The target is a DUF3192 domain-containing protein from Segatella buccae.

Target sequence: MSRFAREPVKLGMTKSEVVAKMGTPFRTDTYMEGEKHIDVLYYKENLRVGVTPYDVTTTLLFEDGILKSIKQDDKLLQENSVKVDIDKK

Starting nanobody (both chains are numbered sequentially): QVQLQESGGGLVQAGGSLRLSCAASGTITNFLQEGWYRQAPGKQREWVAGITNRGTTNYADFVKGRFTISRDNAKNTVFLQMNSLKPEDTAVYYCNRAFLLLFGLFEPWGKGTQVTVSS

Structure prediction before any mutation:
């Protein structure tokens, strides 16, 4: 999109506002935690920096329809480390 | 807001060495990866080397064994040590940083530094 931050998703936004900005999530979980209605929206992106591929998951947690948490996990798809479990030898 | 400044380019004889630096200014803390790219006249920009935010390095085959990328987090600077330079390494070298957005990437680029390798 734009080279800077697009109008960002912010805590306090409603679920419909977020979906309008982010589009349809690839997964949604809905459950109750006590008396709170919890929705968790998952967004996935496959991104490449140079030749390095990344799998990025953005997780948005809503309490009673209000965004309360944003979490991003990036996973480097090209595994190139010889792991610490080999190092133990 | 974020600016990158390459330095360390110059004219060097084949077999020589140069060390490029890429200093970042502005408020920057989080990124996925830093990288060096190069572009010779009439050619497309090509990736040279990268270093992830976890310190894992990768190199293009054409520079493997001759170039080393490194990072000094305290100085917010990435380096490219270039040894055994060849005339075909002549190019403008660019650094960039890739920042993860909530939707896509933001990859600011430096202005580049000229490296010229004479035979």
């Amino acid at each position: 999109m734009s080279r800077f931050a697009r109008e960002p998703v912010k805590l306090g936004m409603t679920k419909s506002e977020v979906v309008a900005k982010m589009g349809t999530p690839f997964r949604t979980d809905t459950y109750m935690e006590g008396e709170k209605h919890i929705d968790v929206l998952y967004y996935k992106e496959n991104l490449r920096v140079g030749v390095t591929p990344y799998d990025v998951t953005t997780t948005l947690l809503f309490e009673d329809g209000i965004l309360k948490s944003i979490k991003q996990d990036d996973k480097l798809l090209q595994e190139n480390s010889v792991k610490v479990d080999i190092d133990k030898k | 807001q974020v600016q990158l400044q390459e330095s360390g380019g110059g004219l060097v004889q084949a077999g020589g060495s140069l060390r490029l630096s890429c200093a970042a200014s502005g408020t920057i803390t989080n990124f996925l990866q830093e990288g060096w790219y190069r572009q010779a006249p009439g050619k497309q920009r090509e990736w040279v080397a990268g270093i992830t935010n976890r310190g894992t390095t990768n190199y293009a085959d054409f520079v493997k064994g001759r170039f080393t990328i490194s990072r000094d987090n305290a100085k917010n600077t990435v380096f490219l040590q270039m040894n055994s330079l060849k005339p075909e390494d002549t190019a403008v070298y660019y650094c960039n940083r890739a920042f993860l957005l909530l939707f896509g990437l933001f990859e600011p680029w430096g202005k580049g530094t000229q490296v010229t390798v004479s035979s």

All structures and binding outcomes here are computed, not measured.

Design 1 combines L32G, T52R, L105S and F106I. In simulations, it binds less favorably than the running best, the starting nanobody. Binder L32 originally rests against target Y54 and D74, L105 against target L47 and V49, and F106 against target F4. The variant cannot be placed reliably, plausibly because glycine and serine remove hydrophobic surface, though no edit is isolated.

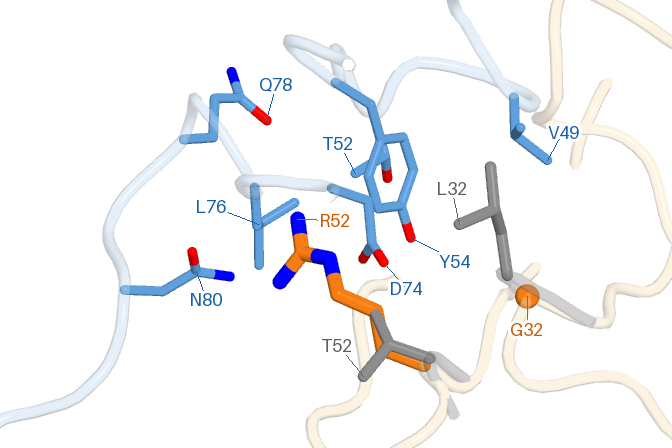
T52R and L32G overlaid on the earlier pose near target V49, Y54 and D74, with old side chains gray, new ones orange and target residues blue. Throughout, dashed lines are the polar contacts of just the one model drawn; some don't hold up in repeat predictions, and the text doesn't count them.

Design 2, with T57L, L100I, L102I and G104M, is predicted to grip the target less firmly than the running best. Its position on the target is uncertain. In the parent CDR3, L100 contacts target V56 and Q72, L102 contacts target V9, and the G104 backbone hydrogen-bonds to target E45. Branching near the backbone and losing a flexible glycine may disturb this arrangement.

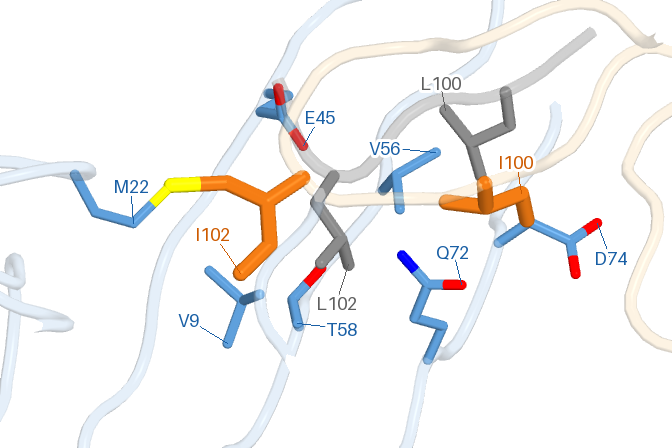
L102I and L100I with target V9, V56 and Q72.

For design 3, Q33E with T52S, the prediction is improved binding over the running best. In CDR1, E33 keeps the glutamine's contact with target V49 and hydrogen bonds to target T52 and Y54. It loses the bond to the V49 backbone, as expected of a carboxylate, which can only accept hydrogen bonds. Binder S52, like the threonine, only grazes target Y54 and L76. Binder L105 leaves V49, while L32 gains target L47, V49 and V56, so better burial of L32 may explain the gain. Both edits carry forward.

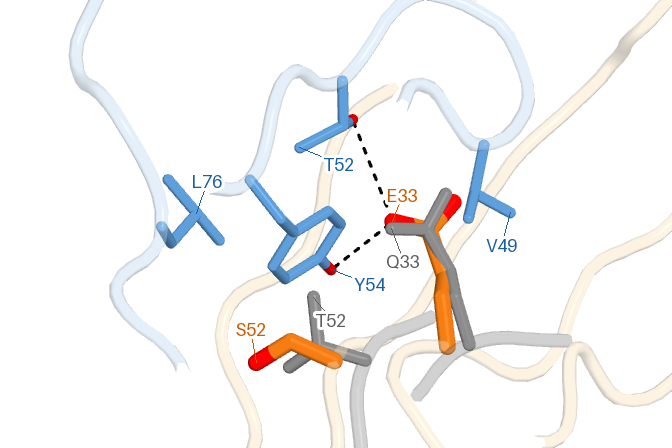
Q33E and T52S with target V49, T52, Y54 and L76.

Design 4 introduces E33W, R54Y, L100R and F103N. The modelled complex is far less favorable than that of the running best, and no dependable pose emerges. Tryptophan cannot reproduce the carboxylate of E33, and tyrosine cannot form binder R54's salt bridge with target D74. Arginine brings charge to where L100 meets target V56, and asparagine removes the ring lying against target M22 and E45. Any of these could contribute.

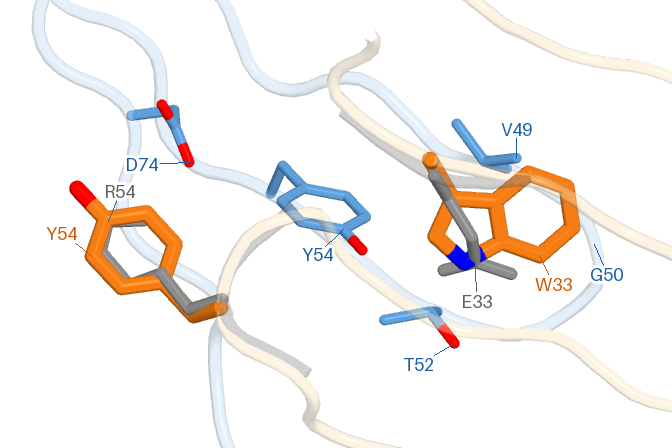
E33W and R54Y overlaid on the earlier pose near target V49, Y54 and D74.

E33I, S52R, A98L and E107D yield design 5, expected to hold the target far less firmly than the running best. Its binding mode is unresolved. Isoleucine cannot make E33's hydrogen bonds to target T52 and Y54. Larger residues may also crowd the interface at binder A98, which sits against target V49, and at S52, beside target Y54.

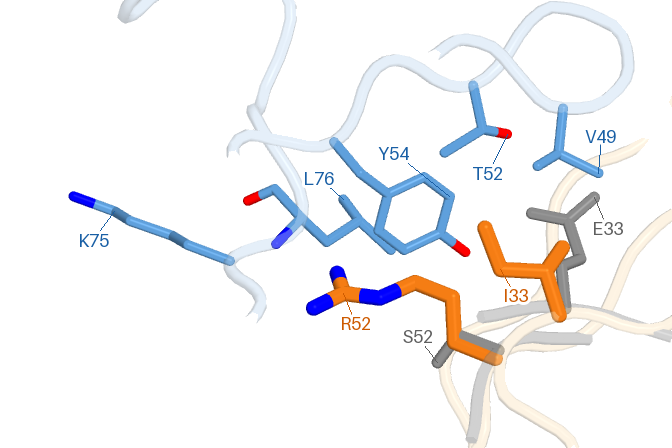
E33I and S52R overlaid on the earlier pose near target V49, T52, Y54 and L76.

With N30Q, L101I, L102G and F103Y, design 6 has stronger predicted binding than the running best. In CDR1, the longer Q30 turns a marginal contact with target Q72 into close contact and a hydrogen bond to its backbone. In CDR3, the backbone bond to Q72 passes from position 101 to G102. I101 now lies against target R6 and P8 and pairs backbone to backbone with target V9, while Y103 contacts target K21 and M22 instead of M22 and E45. Glycine's flexibility may allow this shift, but the edits are not separated. All carry forward.

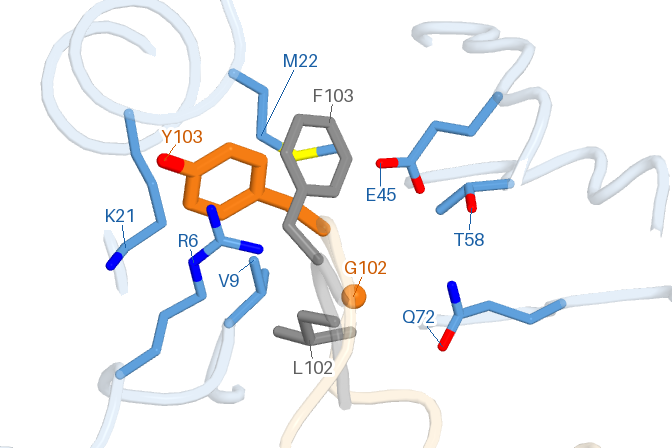
F103Y and L102G with target V9, K21, M22 and Q72.

Design 7 makes the single edit L32V. In simulations, it binds far less favorably than the running best and has no reliable pose. Binder L32 nestles among target L47, V49, Y54, V56 and D74. Valine is also hydrophobic, but it is shorter and branches nearer the backbone, so it probably cannot fill this largely nonpolar site.

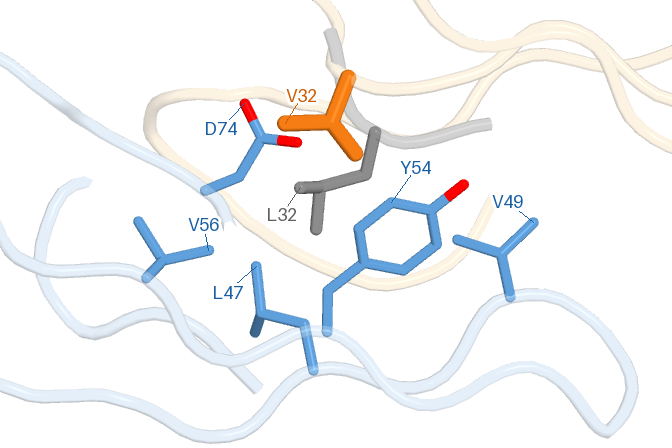
L32V with target L47, V49, Y54, V56 and D74.

Design 8 pairs L32V with S52D, giving a much looser predicted grip than the running best. Again, the binder cannot be placed with confidence. Aspartate adds charge at a CDR2 position bordering target Y54 and L76, but L32V alone already produces a large loss, so the effect of S52D is unknown.

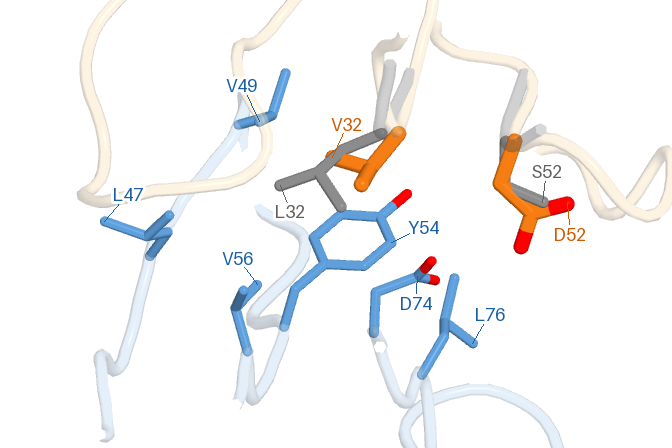
L32V and S52D overlaid on the earlier pose near target V49, Y54 and L76.

For design 9, E34D, computed binding improves on the running best. This CDR1 position has no persistent target contact as either glutamate or aspartate, so contacts do not explain the result. The shorter side chain might influence the neighboring L32 and E33. The edit carries forward.

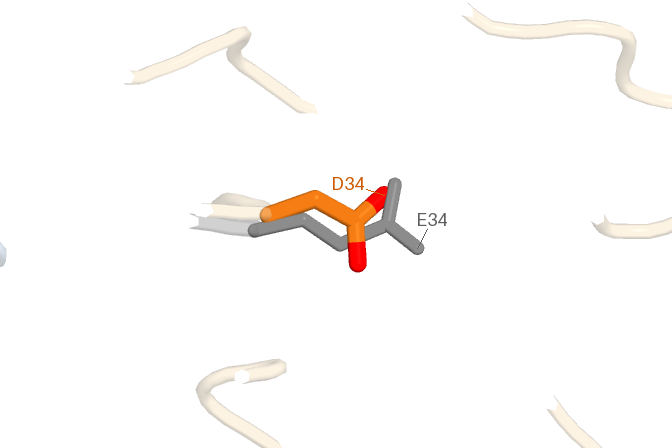
E34D, with no target residue close enough to be drawn.

Design 10 contains N53H, T56P, F106L and E107H. Its simulated binding is far less favorable than that of the running best, with no trustworthy pose. In the parent CDR2, N53 hydrogen-bonds to target D74 and T56 brushes target L76. Histidine changes the bonding geometry and proline restricts the backbone, either of which could unsettle the loop. Binder F106 and E107 have little or no target contact to lose.

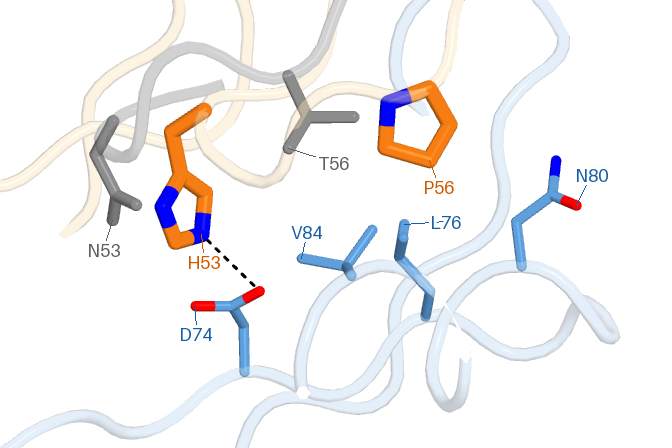
N53H and T56P with target D74 and L76.

L32F, S52H, G102Q and L105I give design 11, predicted to grip far less firmly than the running best. Its placement is uncertain. Phenylalanine may overfill the site around binder L32, and histidine may crowd target Y54, which S52 now contacts. Glutamine could constrain the G102 backbone that bonds to target Q72, while isoleucine reshapes the side chain facing target L47. Their individual effects are unresolved.

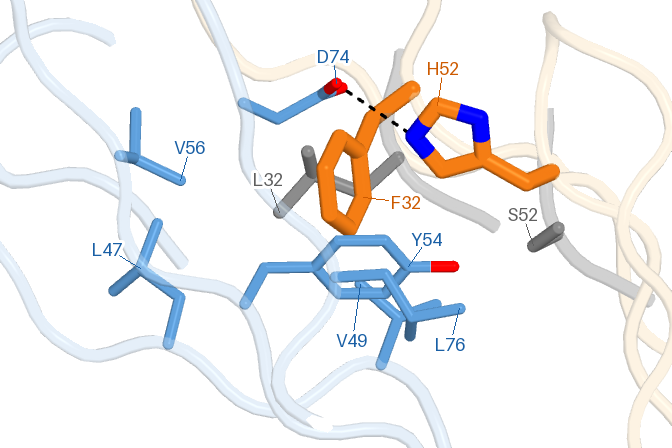
L32F and S52H with target L47, V49, Y54 and L76.

For design 12, carrying T56V, N58T, F99I and F106D, predicted binding is stronger than for the running best. Binder V56 replaces a hydroxyl with a methyl group and settles against target L76, a sensible hydrophobic pairing. Binder T58 only skims target V51 and T52, whereas the asparagine lay against V51. Positions 99 and 106 make no lasting target contact before or after. Binder Y103 also gains a hydrogen bond to the target E7 backbone and contact with V9. No edit can be credited alone, and all carry forward.

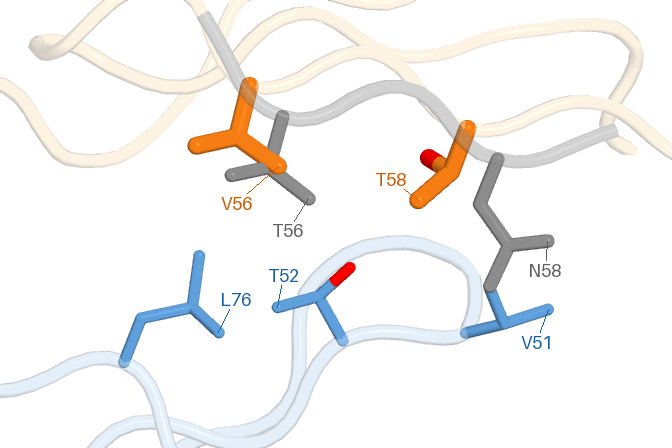
N58T and T56V with target V51, T52 and L76.

Design 13 combines G102N and Y103A. In the model, it binds far less favorably than the running best. N102 loses the backbone bond to target Q72 and only grazes target F4, A5 and P8. A103 keeps none of the tyrosine's contacts with target E7, V9, K21 and M22. The unedited I101 also loses target R6, P8 and V9, suggesting that this CDR3 segment engages as a unit.

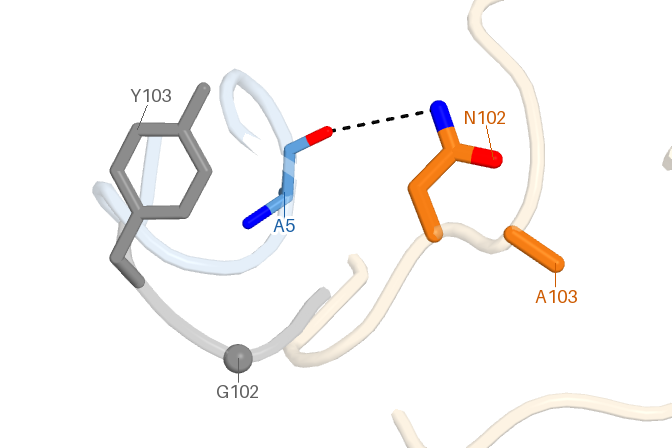
Y103A and G102N near target A5, with the old binder overlaid on the new pose.

E33I alone yields design 14, with a far weaker predicted hold than the running best and no well-defined pose. Binder E33 lies against target V49 and hydrogen-bonds to target Y54. Isoleucine offers nonpolar surface but no side-chain hydrogen bond. Since both glutamine and glutamate bond to Y54, a long polar side chain appears to matter here.

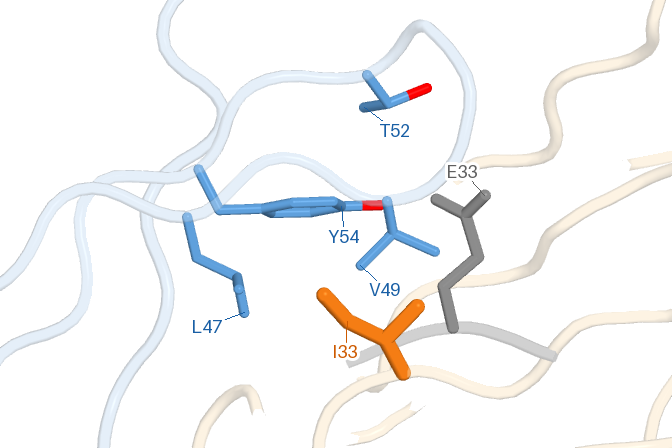
E33I with target L47, V49, T52 and Y54.

For design 15, with V56I, T58R, G102L and Y103F, computed binding falls far below the running best. Binder I56 retains target L76, and R58 makes only glancing contacts. The CDR3 edits restore the starting residues: L102 meets target V9 and T58 but lacks the bond to Q72, and F103 keeps target M22 and bonds through its backbone to E45 but loses E7, V9 and K21. I101 again loses its contacts with target R6, P8 and V9. This rearrangement is a likely cause, although the edits are not isolated.

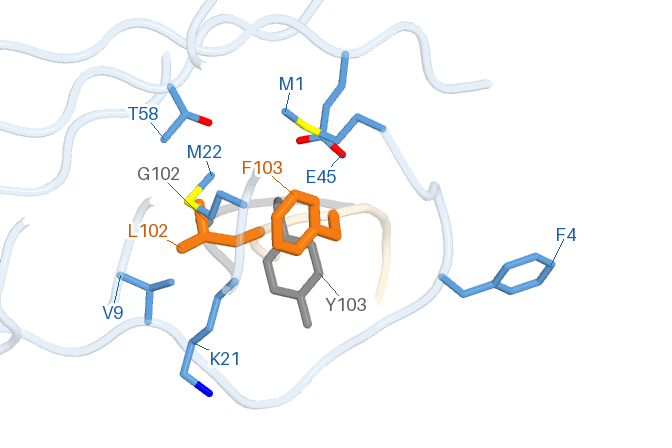
Y103F and G102L with target V9, K21, M22 and E45.

Design 16 makes the single edit L100S. In simulations, it binds far less favorably than the running best and cannot be positioned reliably. Binder L100 in CDR3 rests against target V56 and Q72. Small, polar serine probably leaves that surface uncovered, which suggests that the leucine is a hydrophobic anchor.

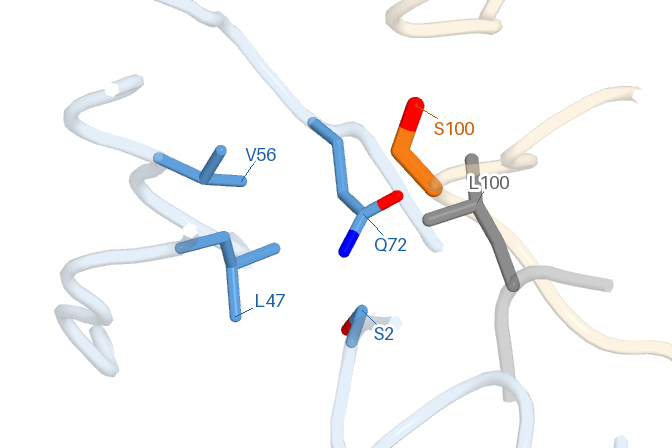
L100S with target L47, V56 and Q72.

The best design overall is design 12, which carries N30Q, Q33E, E34D, T52S, T56V, N58T, F99I, L101I, L102G, F103Y and F106D. It is predicted to bind far better than the starting nanobody, with moderate confidence in the modelled interface.

Final sequence: QVQLQESGGGLVQAGGSLRLSCAASGTITQFLEDGWYRQAPGKQREWVAGISNRGVTTYADFVKGRFTISRDNAKNTVFLQMNSLKPEDTAVYYCNRAILIGYGLDEPWGKGTQVTVSS

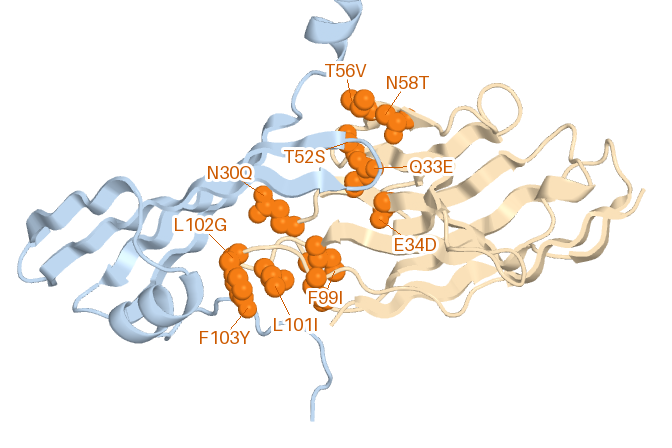
The final complex, with the target pale blue, the binder pale orange and side chains that differ from the start as orange spheres.

The predictions favor a binder that covers the target's hydrophobic strand surface at L47, V49, Y54 and V56 while forming hydrogen bonds around it. Single edits give the clearest support for leucine at binder positions 32 and 100 and a long hydrogen-bonding side chain at 33, facing target Y54. They also favor aspartate over glutamate at 34, for reasons the contacts do not reveal.

Combined edits favor I101, G102 and Y103 in CDR3, which engage target R6 through V9, K21, M22 and Q72, along with Q30 reaching target Q72, a small residue at 52 and valine at 56 against target L76. The modelled interface also retains binder W47 against target G50 and V51, N53 bonded to D74, A98 against V49, the G104 backbone bonded to E45, and L105 against L47.

The predictions argue against shortening L32 or L100 and against making position 33 nonpolar. With less certainty, they also disfavor bulky residues at 32 or 52, replacing G102 and removing the tyrosine at 103.